The target is Helix-turn-helix type 11 domain-containing protein.

Target sequence: MDLKGNDKRIYSLIGVGIEKAITARHIAQQTNLDKRTVRECVRRLIIKHKIPIIGNRKGNHKGYFIPANHSELMAGIGALEKQIEEEKKRLEVLLEAEV

Starting nanobody, with both chains numbered sequentially from their first residue: QVQLQESGGGLVQAGGSLTLSCAVSGLTSSIFVMGWFRQAPGKEREFVAAIDLLVDSTYYTDSVKGRFTISRDNAKNTVFLQMNSLKPEDTAVYYCAAITRPVKEPPNAEERYKYWGQGTQVTVSS

None of the nanobodies described here was made or tested; the structures and the binding effects alike are computer predictions.

## Design 1: Asp56His

Relative to the parent sequence, here the starting nanobody, Asp56His made the binder a poorer predicted binder of the target. Asp56 is in CDR2 and sat close to the target's Asp2, two negative charges facing each other. Histidine removes the binder's negative charge, so on charge alone some relief might have been expected. The model did not settle on a reliable position for His56, so its contacts cannot be described and the loss remains unexplained. Asp56 was kept.

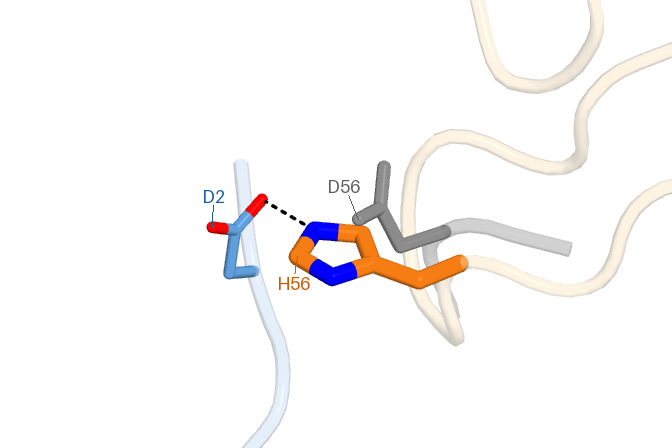
Close-up of Asp56His near the target's Asp2, with the old side chain in gray, the new one in orange and the target's residue in blue. In every panel, a dashed line is a polar contact in that particular model; some don't hold up in repeat predictions, and the text doesn't count them.

## Design 2: Val103Met

The effect of Val103Met on predicted binding, judged against the parent sequence, was a reduction. Val103 is in CDR3, where it only grazed the target's Tyr11. Methionine is also nonpolar but longer and more flexible. Its placement was too uncertain to show whether it met the target at all, so the contacts give no reason for the result. The parent sequence still had Val103.

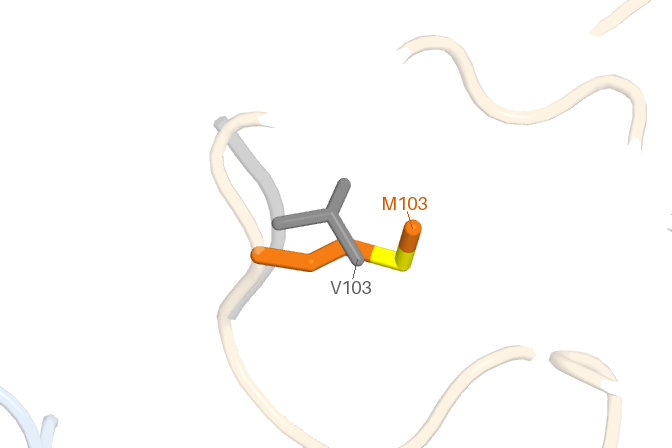
Close-up of Val103Met, with no target residue near enough to be drawn.

## Design 3: Pro102Glu

Pro102Glu, compared with the parent sequence, was predicted to reduce affinity for the target. Pro102, in CDR3, rested against the target's Pro52 and Ile66, a nonpolar side chain meeting two others. Glutamate brings a negative charge to that spot. Its modelled position was not dependable, but a likely reason for the loss is that a charged group is a poor partner for a greasy patch. The design was dropped and Pro102 stayed.

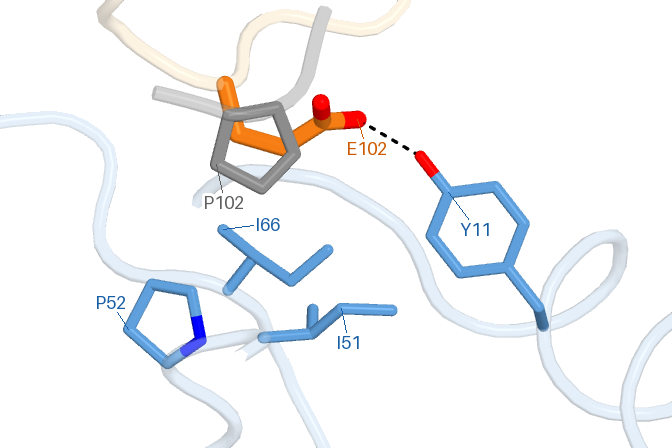
Close-up of Pro102Glu with the target's Tyr11, Ile51, Pro52 and Ile66.

## Design 4: Val103Tyr

The verdict on Val103Tyr was reduced predicted binding. This was a second mutation at the CDR3 position that lightly touched the target's Tyr11, this time to a large aromatic residue. Tyr103 could not be placed with confidence either. Methionine and tyrosine are both bigger than valine, and both were predicted to be worse, so the site may have little room for extra bulk. That is only an inference, because neither model shows a clash. Val103 was retained.

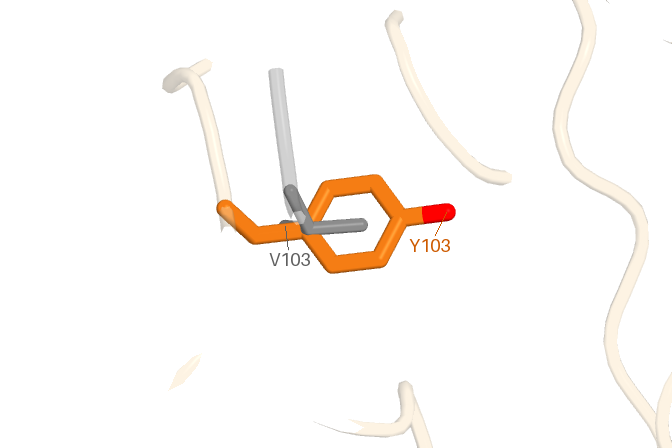
Close-up of Val103Tyr laid onto the pose of the earlier design, with no target residue near enough to be drawn.

## Design 5: Phe32Gln

By the predictions, Phe32Gln appeared to compromise binding. Phe32 is in CDR1, and its aromatic ring lay against the target's Lys50 and Ile51. Glutamine is smaller, polar and not aromatic. No trustworthy position was found for Gln32, so it is unclear which contacts survived. The result would fit the loss of a broad nonpolar surface next to the target's Ile51. Phe32 remained in the parent sequence.

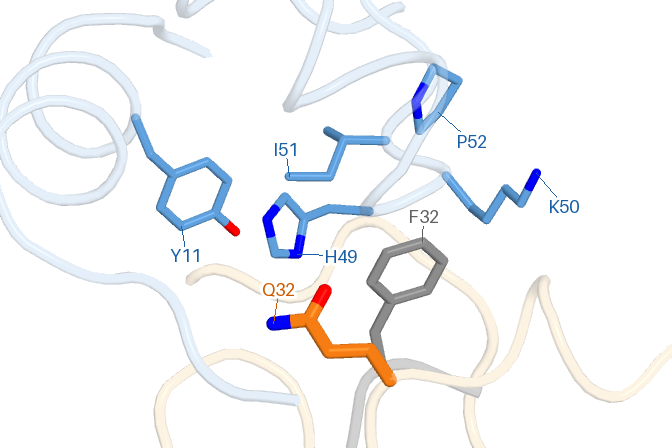
Close-up of Phe32Gln with the target's Tyr11, His49, Lys50, Ile51 and Pro52.

## Design 6: Val55Met

Predicted binding to the target was examined for the Val55Met variant, and the result was a large gain over the parent sequence. Val55, in CDR2, made contact with the target's Tyr11 alone. Met55 kept that contact and added one with the target's Lys8. The longer side chain probably helped by covering more of the target's surface, since methionine can lie along both the tyrosine ring and the carbon chain of a lysine. Val55Met was carried forward, and every later design contains Met55.

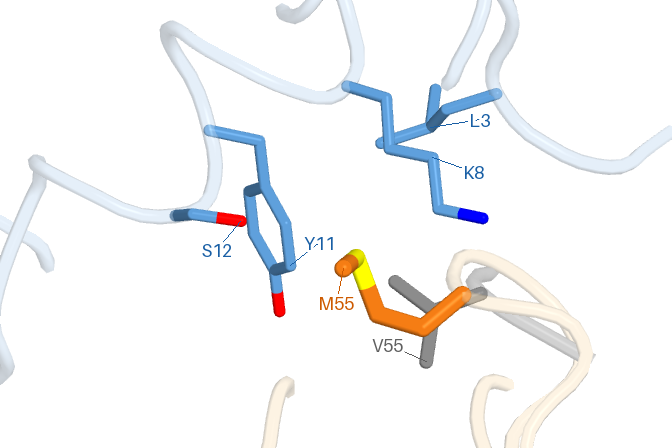
Close-up of Val55Met with the target's Leu3, Lys8, Tyr11 and Ser12.

## Design 7: Ser30Thr

Relative to the parent sequence, now carrying Met55, Ser30Thr made an equivalent binder of the target by prediction. Ser30 is in CDR1 and had no lasting contact with the target in this model. Neither did Thr30. Threonine keeps the hydroxyl group and adds one methyl group, a small change that had nothing nearby to act on. The parent sequence kept Ser30.

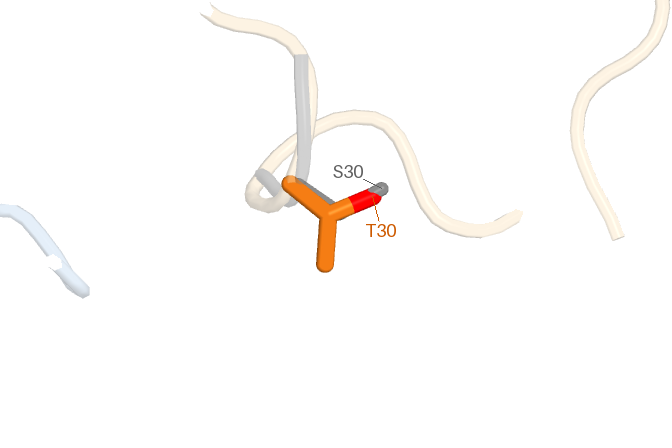
Close-up of Ser30Thr, with no target residue near enough to be drawn.

## Design 8: Leu54Pro

The effect of Leu54Pro on predicted binding, judged against the parent sequence, was an improvement. Leu54, in CDR2, packed against the target's Leu3, Tyr11 and Ile51, and its backbone was hydrogen-bonded to the backbone of the target's Leu3. Pro54 kept that hydrogen bond and the packing on Leu3 and Tyr11, but exchanged Ile51 for the target's Met1.

Other binder residues also gained contacts. Phe32 now packed on the target's Met1, Met55 reached the target's Ser12, and the side chain of Arg72, in the framework, formed a hydrogen bond to the backbone of Met1. The gain may therefore owe more to closer engagement of the target's first residues than to the proline side chain itself. Leu54Pro joined Val55Met in the parent sequence.

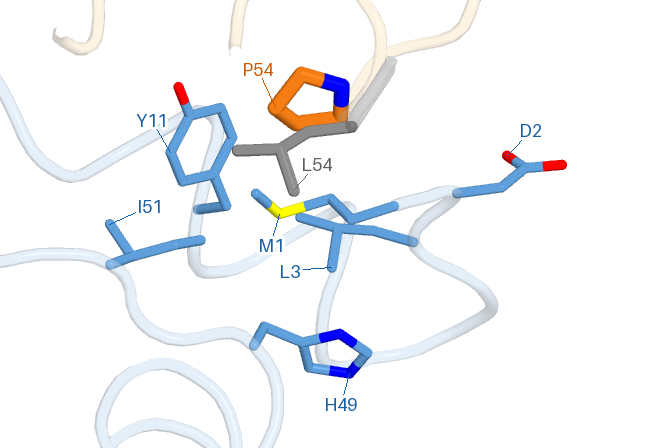
Close-up of Leu54Pro with the target's Met1, Asp2, Leu3, Tyr11, His49 and Ile51.

## Design 9: Leu53Ile

Leu53Ile, compared with the parent sequence, was predicted to reduce affinity for the target. Leu53 is in CDR2 and came only marginally near the target's Met1 and Asp2; Ile53 did the same. The visible change was at the binder's Arg72, which lost its hydrogen bond to the backbone of Met1 as well as its packing and salt bridge with the target's Asp2. Losing that pairing of opposite charges is the likeliest reason for the result, although the model does not show why isoleucine would cause it. Leu53 stayed.

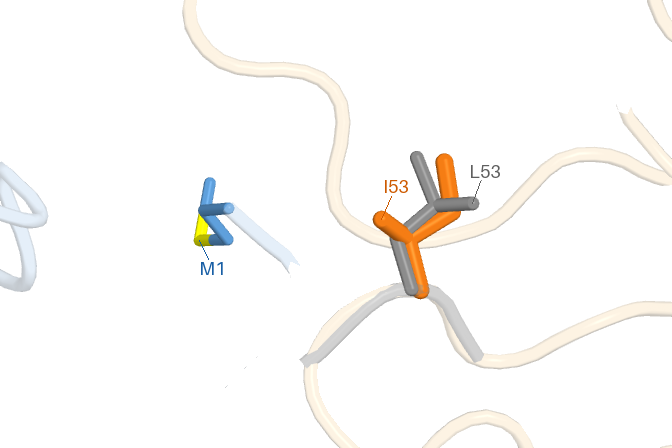
Close-up of Leu53Ile with the target's Met1.

## Design 10: Glu110Leu

The verdict on Glu110Leu was unchanged predicted binding. Glu110 is in CDR3 but had no stable contact with the target, and Leu110 had none either. Swapping a negative charge for a nonpolar side chain is a drastic change, yet at a position this detached from the target it had no predicted consequence. The parent sequence was left as it was.

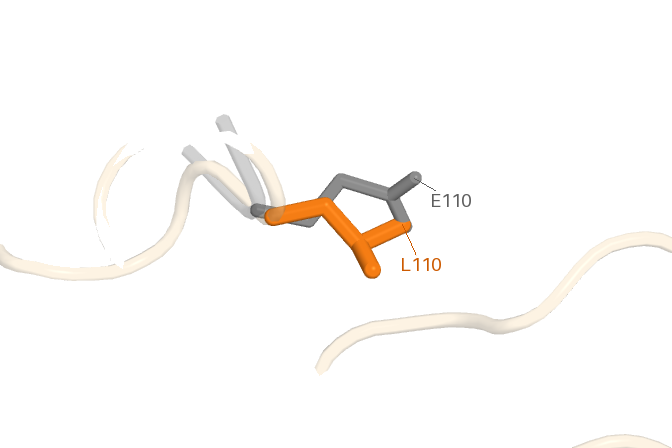
Close-up of Glu110Leu, with no target residue near enough to be drawn.

## Design 11: Leu53Phe

By the predictions, Leu53Phe appeared to be neutral for binding. The CDR2 position was the one tried earlier with isoleucine. Like leucine, Phe53 made only slight contact with the target's Met1 and Asp2. The larger aromatic ring found no additional partner, which fits the lack of a gain. Leu53 was kept.

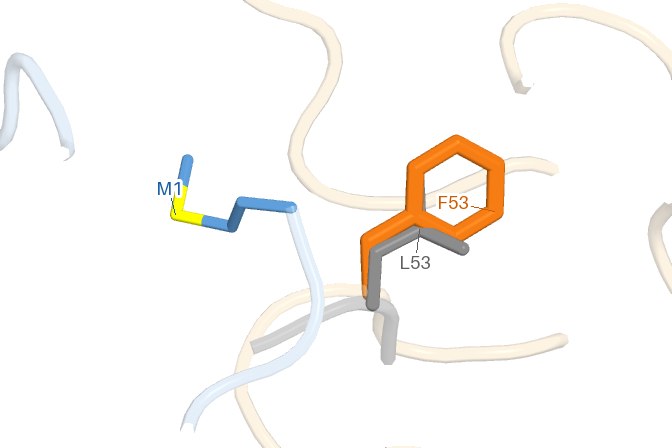
Close-up of Leu53Phe with the target's Met1.

## Design 12: Ser30Thr

Predicted binding to the target was examined for the Ser30Thr variant, this time with Pro54 and Met55 both present, and the result was a gain over the parent sequence. In this setting Ser30 already lay at the edge of the target's His49 and Lys50. Thr30 kept those light contacts and added another with the target's Met1. The extra methyl group may have helped by filling a little more space there. The same mutation had been neutral before Leu54Pro, so its value seems to depend on the surrounding sequence. Thr30 was carried forward.

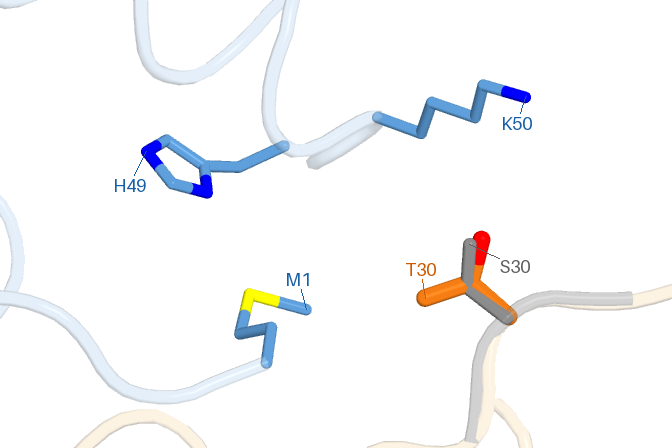
Close-up of Ser30Thr with the target's Met1, His49 and Lys50.

## Design 13: Ser29Thr

Relative to the parent sequence, which now held Thr30, Pro54 and Met55, Ser29Thr made an equivalent binder of the target by prediction. Ser29 is the CDR1 neighbor of Thr30, but neither serine nor threonine at position 29 had a steady contact with the target. The added methyl group had no target surface to cover. Ser29 remained.

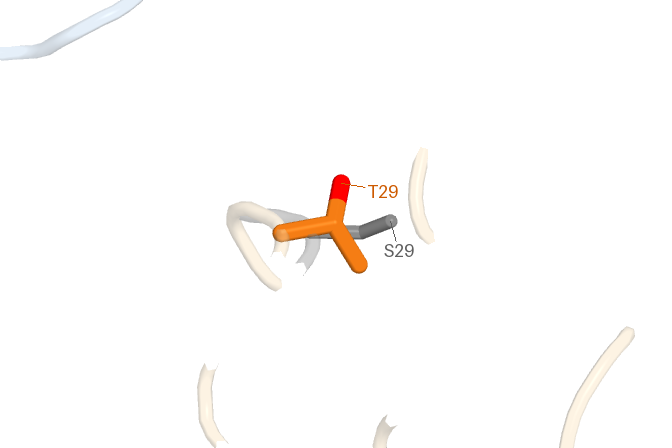
Close-up of Ser29Thr, with no target residue near enough to be drawn.

## Design 14: Lys104Leu

The effect of Lys104Leu on predicted binding, judged against the parent sequence, was a large reduction. Lys104, in CDR3, packed on the target's Tyr11 and Val16, while its side chain formed hydrogen bonds to the backbone of the target's Tyr11 and Ile14. Leu104 was left with a faint contact with Ile14. Leucine is nonpolar and cannot form those hydrogen bonds, which probably accounts for much of the loss. Lys104 was retained.

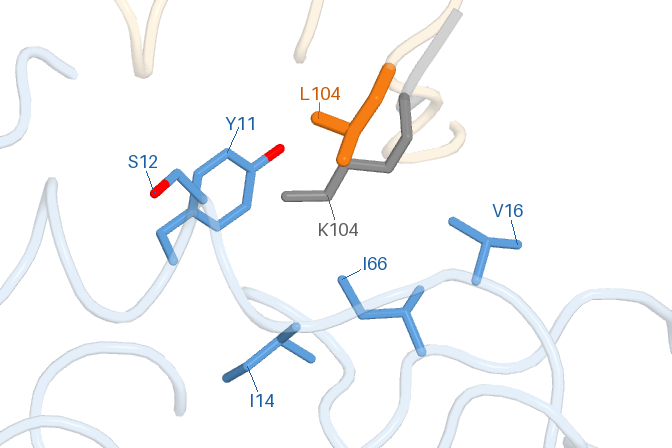
Close-up of Lys104Leu with the target's Tyr11, Ser12, Ile14, Val16 and Ile66.

## Design 15: Phe32Tyr

Phe32Tyr, compared with the parent sequence, was predicted to reduce affinity for the target. By this stage Phe32, in CDR1, packed on the target's Met1 and Ile51. Tyr32 held on to Met1 but lost Ile51. Tyrosine is still aromatic, so the ring alone does not seem to be enough; its added polar hydroxyl may suit this nonpolar contact less well. Phe32 stayed in place.

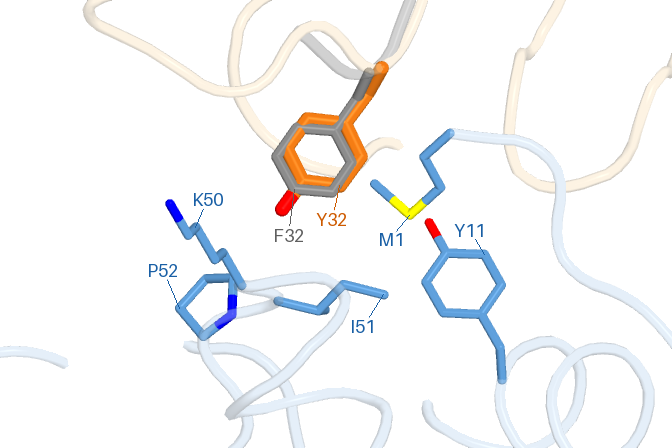
Close-up of Phe32Tyr with the target's Met1, Tyr11, Lys50, Ile51 and Pro52.

## Design 16: Thr30Trp

The verdict on Thr30Trp was reduced predicted binding. Thr30 had light contacts with the target's Met1, His49 and Lys50. Trp30 packed more firmly on Lys50 but no longer touched the other two. The large ring system may simply be too bulky to keep all three neighbors, and the stronger contact with Lys50 did not make up for the change. The parent sequence kept Thr30.

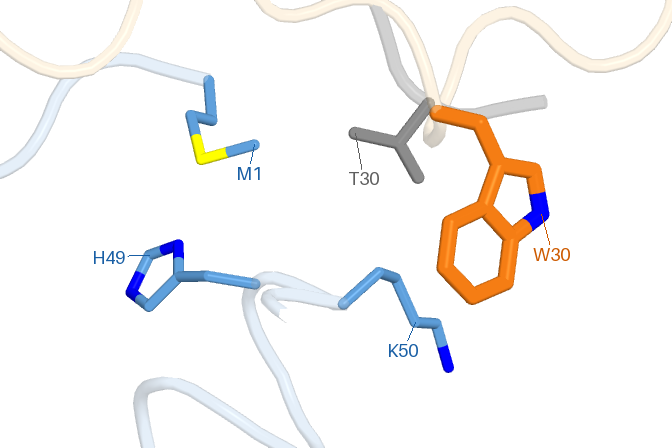
Close-up of Thr30Trp with the target's Met1, His49 and Lys50.

## Design 17: Ile31Val

By the predictions, Ile31Val appeared to be neutral for binding. Ile31, in CDR1, just reached the target's Met1, and Val31 did likewise. Valine is slightly smaller but equally nonpolar, so little changed at this marginal contact. Ile31 was kept.

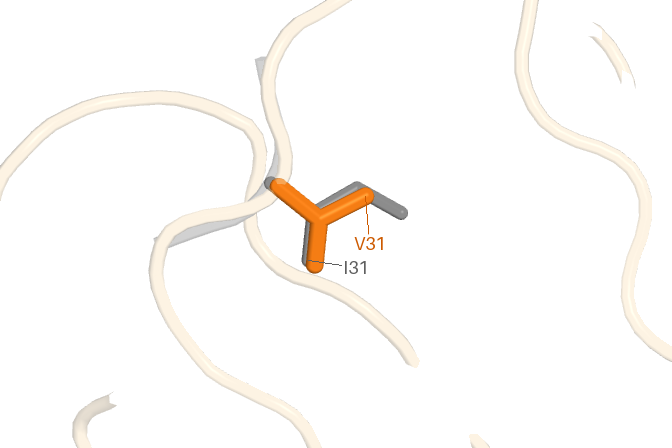
Close-up of Ile31Val, with no target residue near enough to be drawn.

## The best design

The best design was the parent sequence left after Ser30Thr in Design 12, which combines Ser30Thr, Leu54Pro and Val55Met. It was predicted to bind far better than the starting nanobody, though its modelled interface carries only moderate confidence.

Best nanobody: QVQLQESGGGLVQAGGSLTLSCAVSGLTSTIFVMGWFRQAPGKEREFVAAIDLPMDSTYYTDSVKGRFTISRDNAKNTVFLQMNSLKPEDTAVYYCAAITRPVKEPPNAEERYKYWGQGTQVTVSS

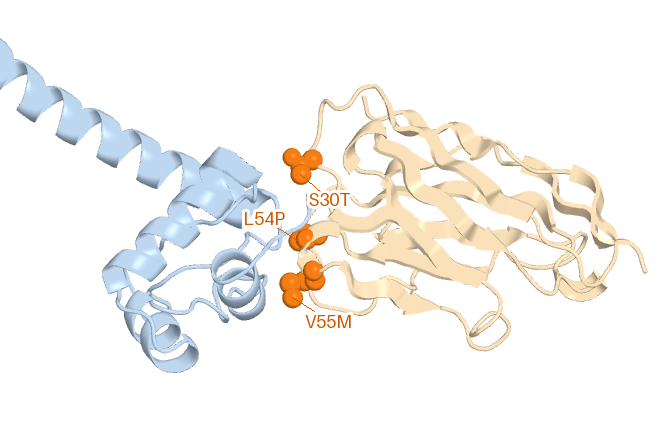
The whole final complex, with the target in pale blue, the binder in pale orange and the side chains that differ from the start as orange spheres.

## What this target wants from a binder

The predictions favor a nonpolar CDR2 tip against the target's first residues and Tyr11. At position 55, a long, flexible methionine was strongly preferred to valine. At position 54, proline was preferred to leucine, with the backbone hydrogen bond to the target's Leu3 kept in both.

Position 104 needs a side chain that can both pack and form hydrogen bonds; lysine did so, and leucine lost most of it. Position 32 favors phenylalanine over both glutamine and tyrosine, and position 102 favors proline over glutamate. Framework Arg72 is worth protecting for its contacts with the target's Met1 and Asp2, though it was never mutated itself.

Small is better at position 30, where threonine helped only once Pro54 was present and tryptophan was worse. Position 103 did not tolerate methionine or tyrosine. Position 53 accepted phenylalanine but not isoleucine. Asp56 is best left alone despite the nearby negative charge of the target's Asp2, for reasons the models do not show. Positions 29, 31 and 110 offered no predicted gain from the single mutation tried at each.